The target is a WYL domain-containing protein from a Candidatus Woesearchaeota archaeon.

Target sequence: MIEDFIVQPQKMVLYCFSTEHLQKKDKVRFYYALKGRDGKTGIVKLAKIQHIGKGVLLVPYMYDEDVTQFFRVWNLNYKRQKVIVDEETDMVRKP

Starting minibinder: MNKKKVKELLKEFMKRFPATGVMMMELVMEKEPDESTKELGKRLYELMNPEQKSFAIQIIDAVNQ

Predicted structure:
């Protein structure tokens, strides 16, 4: 298996955002929308987003427009950058 | 209304537009008491992009069946 050469680049969008300007109730509601009240129903899980760190999301390109719209409605300060990400694919690996 | 089709369409909307779907659920929970269901629906529709609006029309059609 040529596992070192079988890395499928994936189009993602890196989002860096801040909620510091929001009132406390809006921060709470935003994080409920982001992660879900139970950790299973938020956009992170549903849109297969990687929550890399505080204020940093890596979003599959297919959900980019949807996430941008989400941020605009919540009036967030954010930056976004389209990126190509090398990720481990479902290539065969020795157990 | 065609409840089975509405349920299927809402489920598919959440698969395709999960962030918008979650946003819309939060806006429903924040609805002002004096805002009618029709006014809320219009406000939600105006937040959608064209692809999402096209999908929402299918849901509205199923609701009206």

All structures and outcomes here are computed predictions about the binding interface, not measurements.

## Mutant 1

Q: What does N49Q, which lengthens a side chain in a binder loop, do to the starting design?

A: It is computed to be neutral. Neither version has a reliable predicted placement on the target, so there are no contacts to compare. The starting sequence remains the working design.

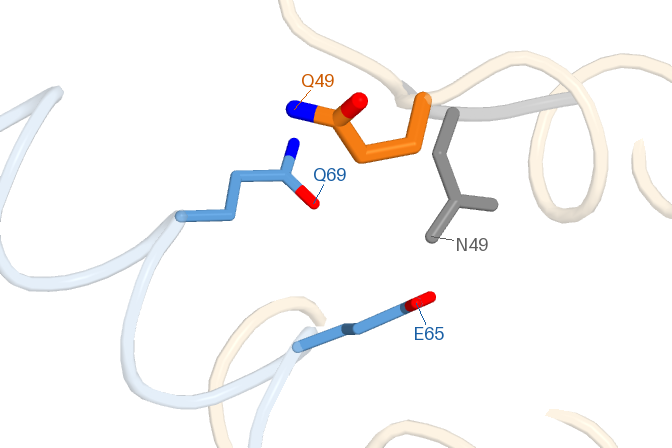
N49Q near target E65 and Q69, with the old side chain gray, the new one orange and target residues blue. Dashes in these pictures mark polar contacts in a single prediction; the text goes by what most predictions agree on, which may be fewer bonds.

## Mutant 2

Q: How does the binder fare with F17N in a loop, A19Y in helix 2 and Q52H in helix 4?

A: Together they are computed to be unfavorable. The binder's placement is still uncertain, so contacts cannot say why.

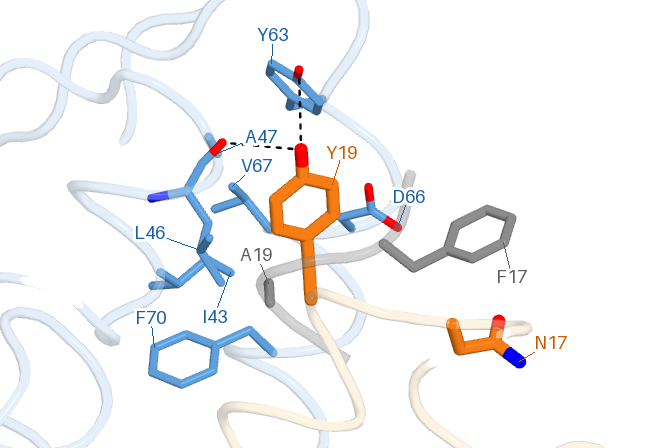
A19Y and F17N, with target I43, Y63, D66 and F70.

## Mutant 3

Q: What if helix 2 takes P18F and A19L, and helix 3 takes L47I?

A: The computed effect is unfavorable. Helix 2 gains hydrophobic bulk, but no dependable binding arrangement emerges.

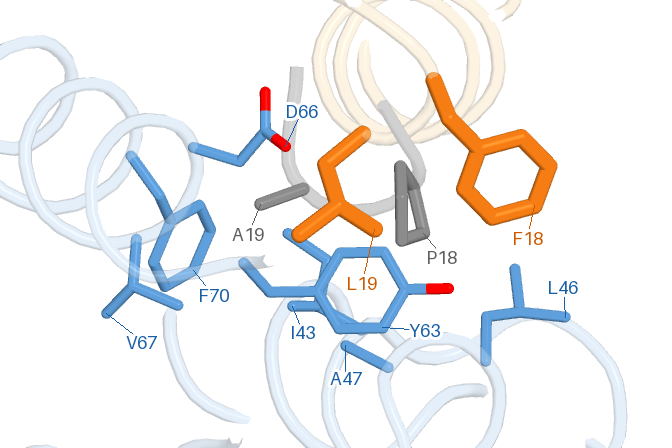
A19L and P18F, with target I43, L46, A47 and Y63.

## Mutant 4

Q: What comes of R16Q in helix 1, P18L and E26D in helix 2, and E30D in the following loop?

A: This set is also computed to be unfavorable. With neither version clearly docked, the cause stays open.

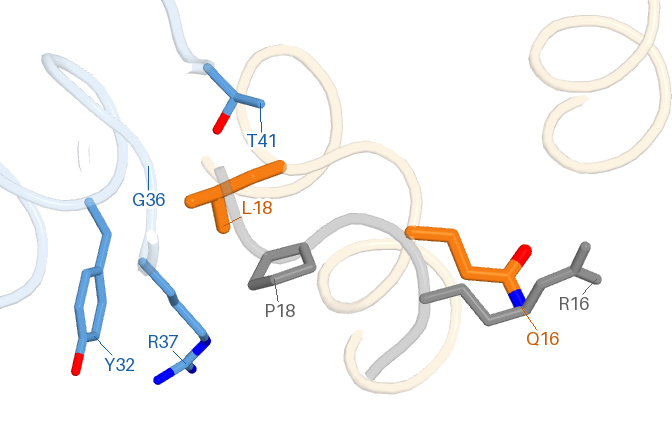
P18L and R16Q near target Y32, R37 and T41, with the old binder laid onto the new pose.

## Mutant 5

Q: What about K15W in helix 1, with T20K, E26K and M29W in helix 2?

A: These changes are computed to be unfavorable. They add aromatic rings and positive charge, but yield no trustworthy contacts to interpret.

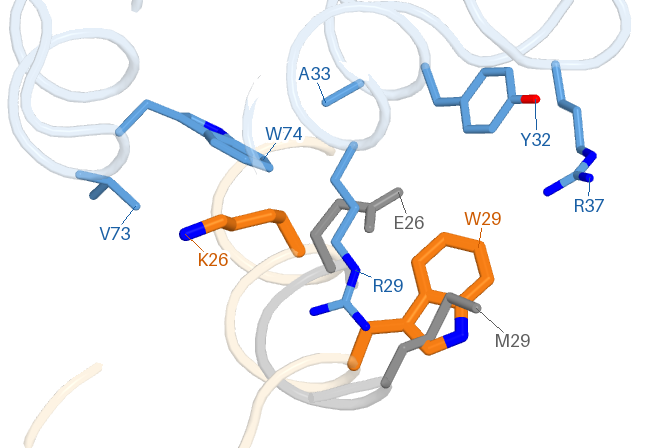
E26K and M29W, with target R29, Y32, R37 and W74.

## Mutant 6

Q: What does A19M do alone in helix 2?

A: It is computed to be favorable, and this mutant becomes the working design. The binder now has a well-defined position, with M19 lying against target I43, L46, A47 and D66. Flexible, nonpolar methionine plausibly adapts to this largely hydrophobic patch.

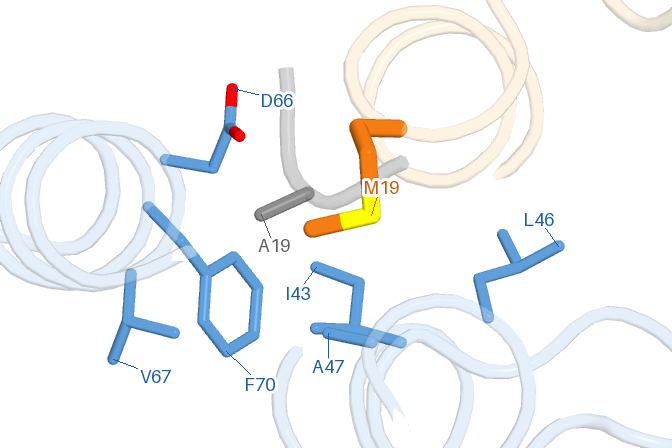
A19M, with target I43, L46, A47 and D66.

## Mutant 7

Q: How do V22T and E26T in helix 2 combine with L44K in helix 3?

A: They are computed to be strongly unfavorable, and the placement becomes uncertain. Previously, binder V22 rested on target A33 and I43, binder L44 met target V73, and binder E26 formed a salt bridge with target R37. Making hydrophobic contacts polar probably hurts, though the lost charge pair may also matter.

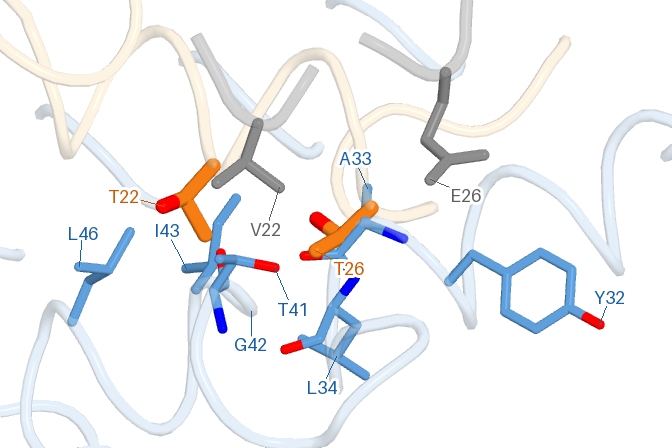
V22T and E26T laid onto the earlier pose, near target Y32, A33 and I43.

## Mutant 8

Q: What follows from P18Y and E26Q in helix 2, plus E30G in the loop?

A: The computed outcome is strongly unfavorable, with no reliable docking left. Binder P18 had touched target L46, while the two glutamates paired with target K25, R29 and R37. Removing both negative charges beside this basic surface is one likely cost.

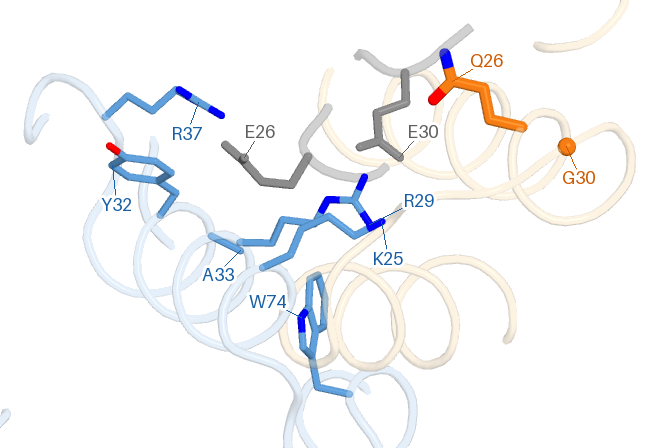
E26Q and E30G laid onto the earlier pose, near target K25, R29 and R37.

## Mutant 9

Q: And if the binder's only change is E26M?

A: That is computed to be unfavorable. The glutamate lay against target Y32 and A33, made a backbone hydrogen bond to R29 and paired with R37. Methionine cannot form that salt bridge, which may be why this version of the binder loses its clear placement.

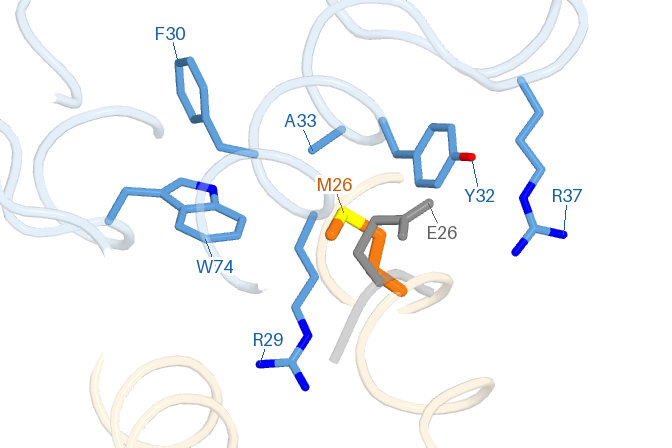
E26M, with target R29, Y32, A33 and R37.

## Mutant 10

Q: What happens when three binder acids change length, through E26D, E30D and D34E, alongside T37M in helix 3?

A: The combination is computed to be unfavorable, and the docking turns uncertain. The original acids reached target K25, R29 and R37, and binder T37 hydrogen-bonded to target K25 and R29. Charge is conserved, so altered reach or the missing hydroxyl could be responsible.

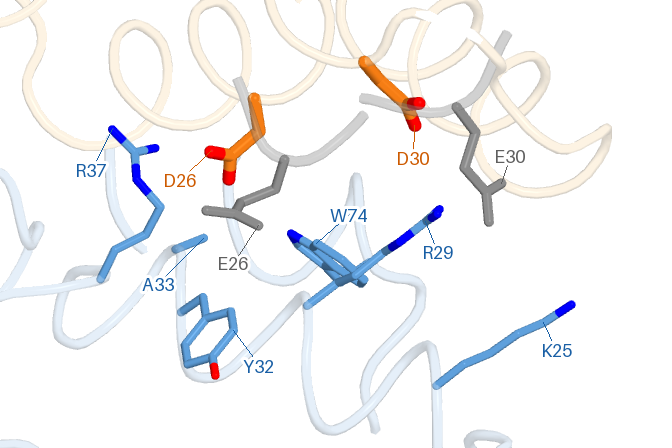
E26D and E30D, with target K25, R29 and R37.

## Mutant 11

Q: Where do M19A and T20A in helix 2, with E35D in helix 3, leave the design?

A: They are computed to be strongly favorable, and all three enter the working design. Binder A19 sits against target I43, D66 and F70, and both new alanines make backbone hydrogen bonds to D66. The former T20 only grazed target Q69, and binder position 35 has no steady contact either way.

Binder M14 now reaches target L46, and binder P18 reaches target A47 and Y63. In exchange, binder M23 loses target V73, and binder E26 loses target Y32 and R37. Two small side chains may let the start of helix 2 settle closer. The starting design also had A19, so that alanine alone cannot explain the gain.

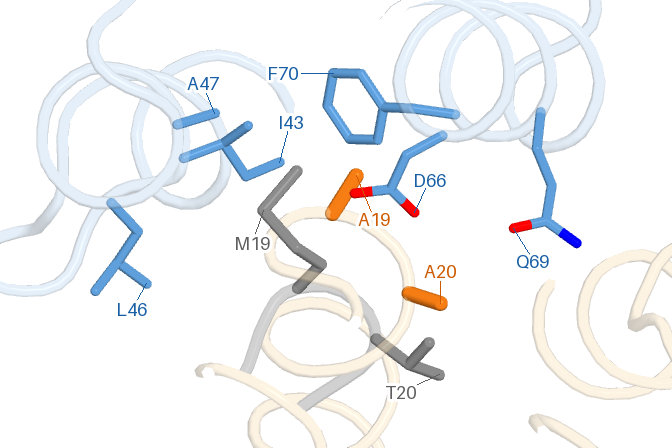
M19A and T20A, with target I43, D66, Q69 and F70.

## Mutant 12

Q: What is the effect of L44I in helix 3?

A: The swap is computed to be unfavorable. Both side chains touch target V73, so the contacts do not explain it. Isoleucine's branch next to the backbone may suit the helix less well.

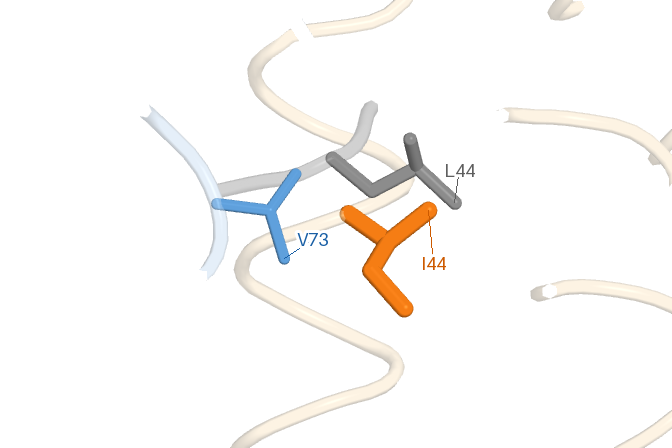
L44I beside target V73.

## Mutant 13

Q: How does the binder's loop change F17N fare by itself?

A: Its computed effect is unfavorable. Either residue only brushes target D66, leaving no evident cause at the interface.

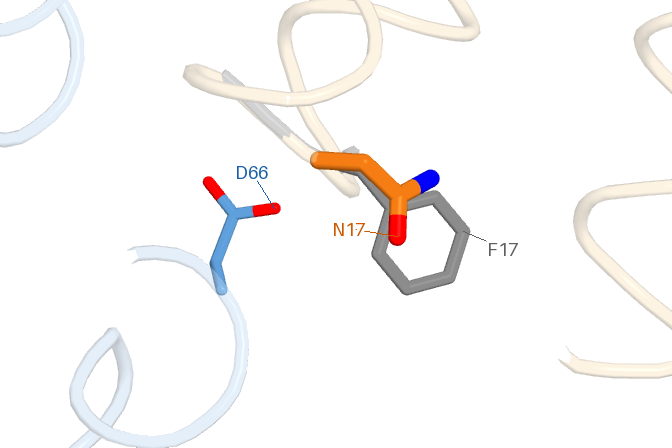
F17N beside target D66.

## Mutant 14

Q: What do P18A, A19Q and L27W in helix 2 do together with D34S in the loop?

A: They are computed to be strongly unfavorable, and the binder no longer docks clearly. Its P18 and A19 had fitted against the patch around target I43, L46 and F70, its D34 had paired with target K25, and its L27 had only skimmed target R29. Disturbed packing and the lost acid are both plausible causes.

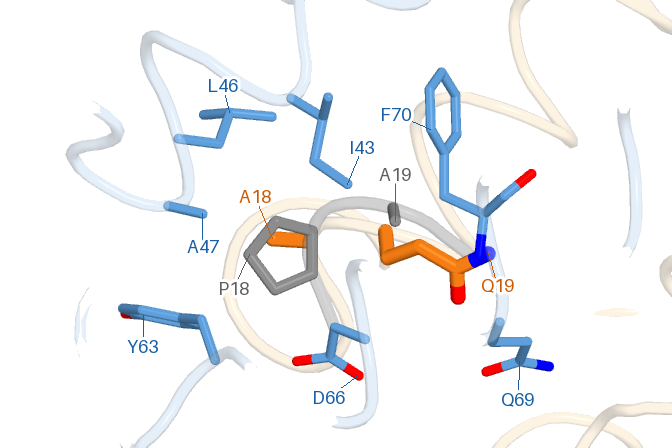
A19Q and P18A, with target I43, L46, Y63 and D66.

## Mutant 15

Q: What if A19Q comes instead with V22A in helix 2 and R43E in helix 3?

A: Again the computed result is strongly unfavorable, with no dependable placement. Glutamine may crowd the space by target D66, while V22A trims a side chain that met target A33 and I43. R43E also removes a hydrogen bond donor to the backbone of target V73. Their shares cannot be separated.

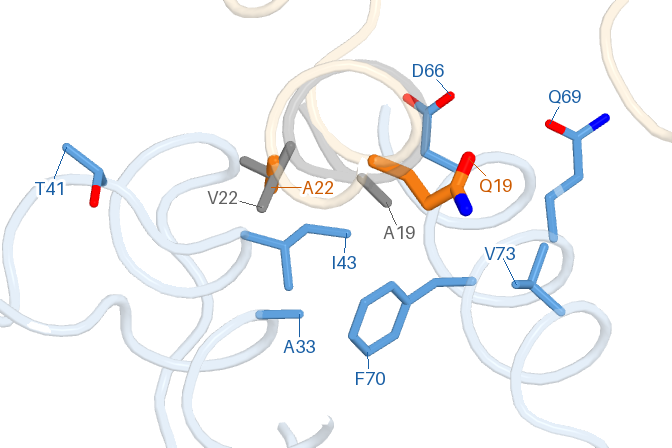
A19Q and V22A, with target A33, I43, D66 and F70.

## Mutant 16

Q: How does the binder respond to F17L and A19V, with S36L in helix 3?

A: This mutant is computed to be strongly unfavorable, although it stays docked. Binder V19 keeps alanine's partners, binder L17 presses on target D66, and binder L36 meets target D26, R29 and W74, where serine made little contact. Despite further gains elsewhere, binder M14 and P18 lose target L46, and P18 also loses target A47. Valine's bulk may shift that end of the helix.

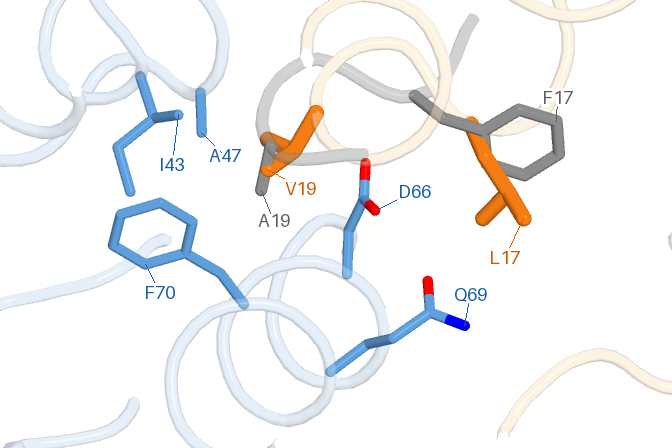
A19V and F17L, with target I43, A47, D66 and F70.

## Mutant 17

Q: What results from L10A in helix 1, E26M in helix 2, K31P in the loop and T37S in helix 3?

A: The set is computed to be favorable and joins the working design. Binder M26 keeps glutamate's contact with target A33 and adds packing against R29. Binder S37 gives up threonine's hydrogen bond to that arginine, but binder D34 gains a salt bridge with it, and binder S36 gains a hydrogen bond to target D26. Binder positions 10 and 31 make no steady contact before or after.

E26M alone was unfavorable earlier, when glutamate still paired with target R37. That pair is already gone here, which may make the change cheaper, though no single change can be credited.

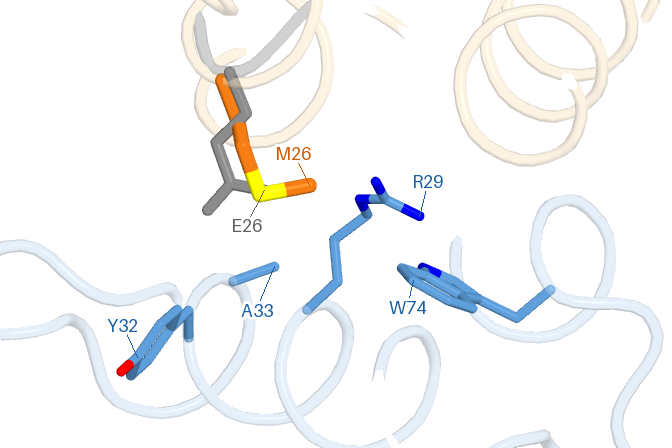
E26M, with target R29, Y32, A33 and W74.

## Mutant 18

Q: What about A20V in helix 2, with S36F, L40V and L47F in helix 3?

A: These are computed to be strongly unfavorable. Binder F36 rests on target L22, D26 and W74 but forfeits serine's hydrogen bonds to D26 and R29. Binder V40 and M23 lose target W74, and binder M26 loses target R29, although binder S37 now hydrogen-bonds to it. Binder V20 adds contact with target Q69, and binder F47 keeps leucine's partners. The new contacts apparently do not repay the losses.

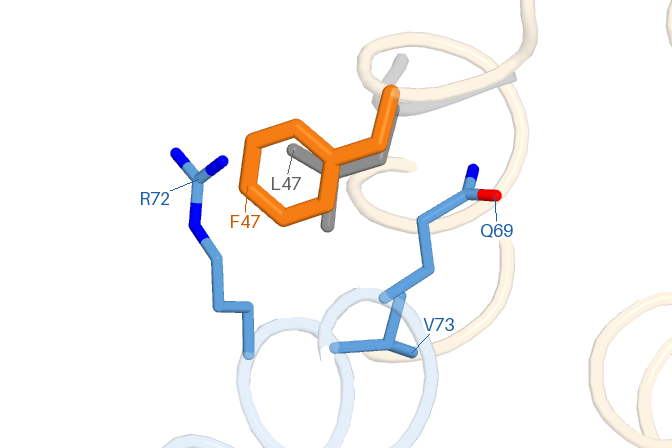
L47F, with target Q69, R72 and V73.

## What the target wants

The best design is mutant 17, computed to be strongly favorable relative to the start. It carries L10A, T20A, E26M, K31P, E35D and T37S.

Final sequence: MNKKKVKELAKEFMKRFPAAGVMMMMLVMEPEPDDSSKELGKRLYELMNPEQKSFAIQIIDAVNQ

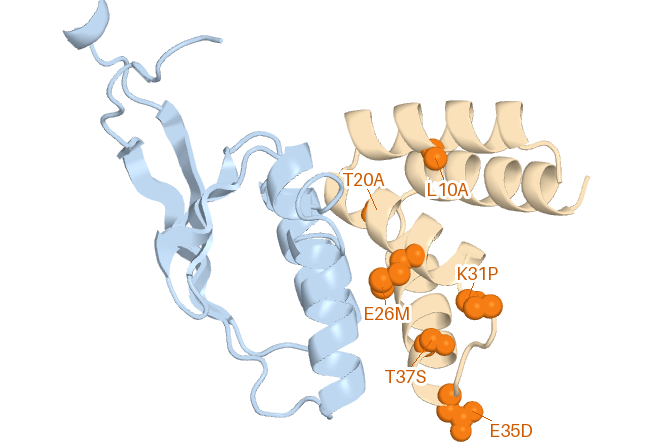
The final complex, with the target pale blue, the binder pale orange and side chains that differ from the start as orange spheres.

The predictions favor a compact start to helix 2. Binder P18 lies against target L46, A47 and Y63, while binder A19 and A20 make backbone hydrogen bonds to target D66. Around this anchor, they favor nonpolar side chains: binder M14, V22 and M26 cover target L46, I43 and A33, and binder M23, L40, L44 and L47 cover target F70, V73 and W74.

Near target K25, D26 and R29, the preferred design is polar, with binder E30 and D34 forming salt bridges and binder S36 forming hydrogen bonds. Binder R43 and Q52 add hydrogen bonds to the target's V73 backbone and Q69, respectively.

The predictions disfavor the binder changes L44I and F17N individually. On evidence from combined changes only, they also argue against enlarging the paired alanines, making positions 22 and 44 polar, removing the loop's contacting acids, or putting a bulky hydrophobic residue at position 36.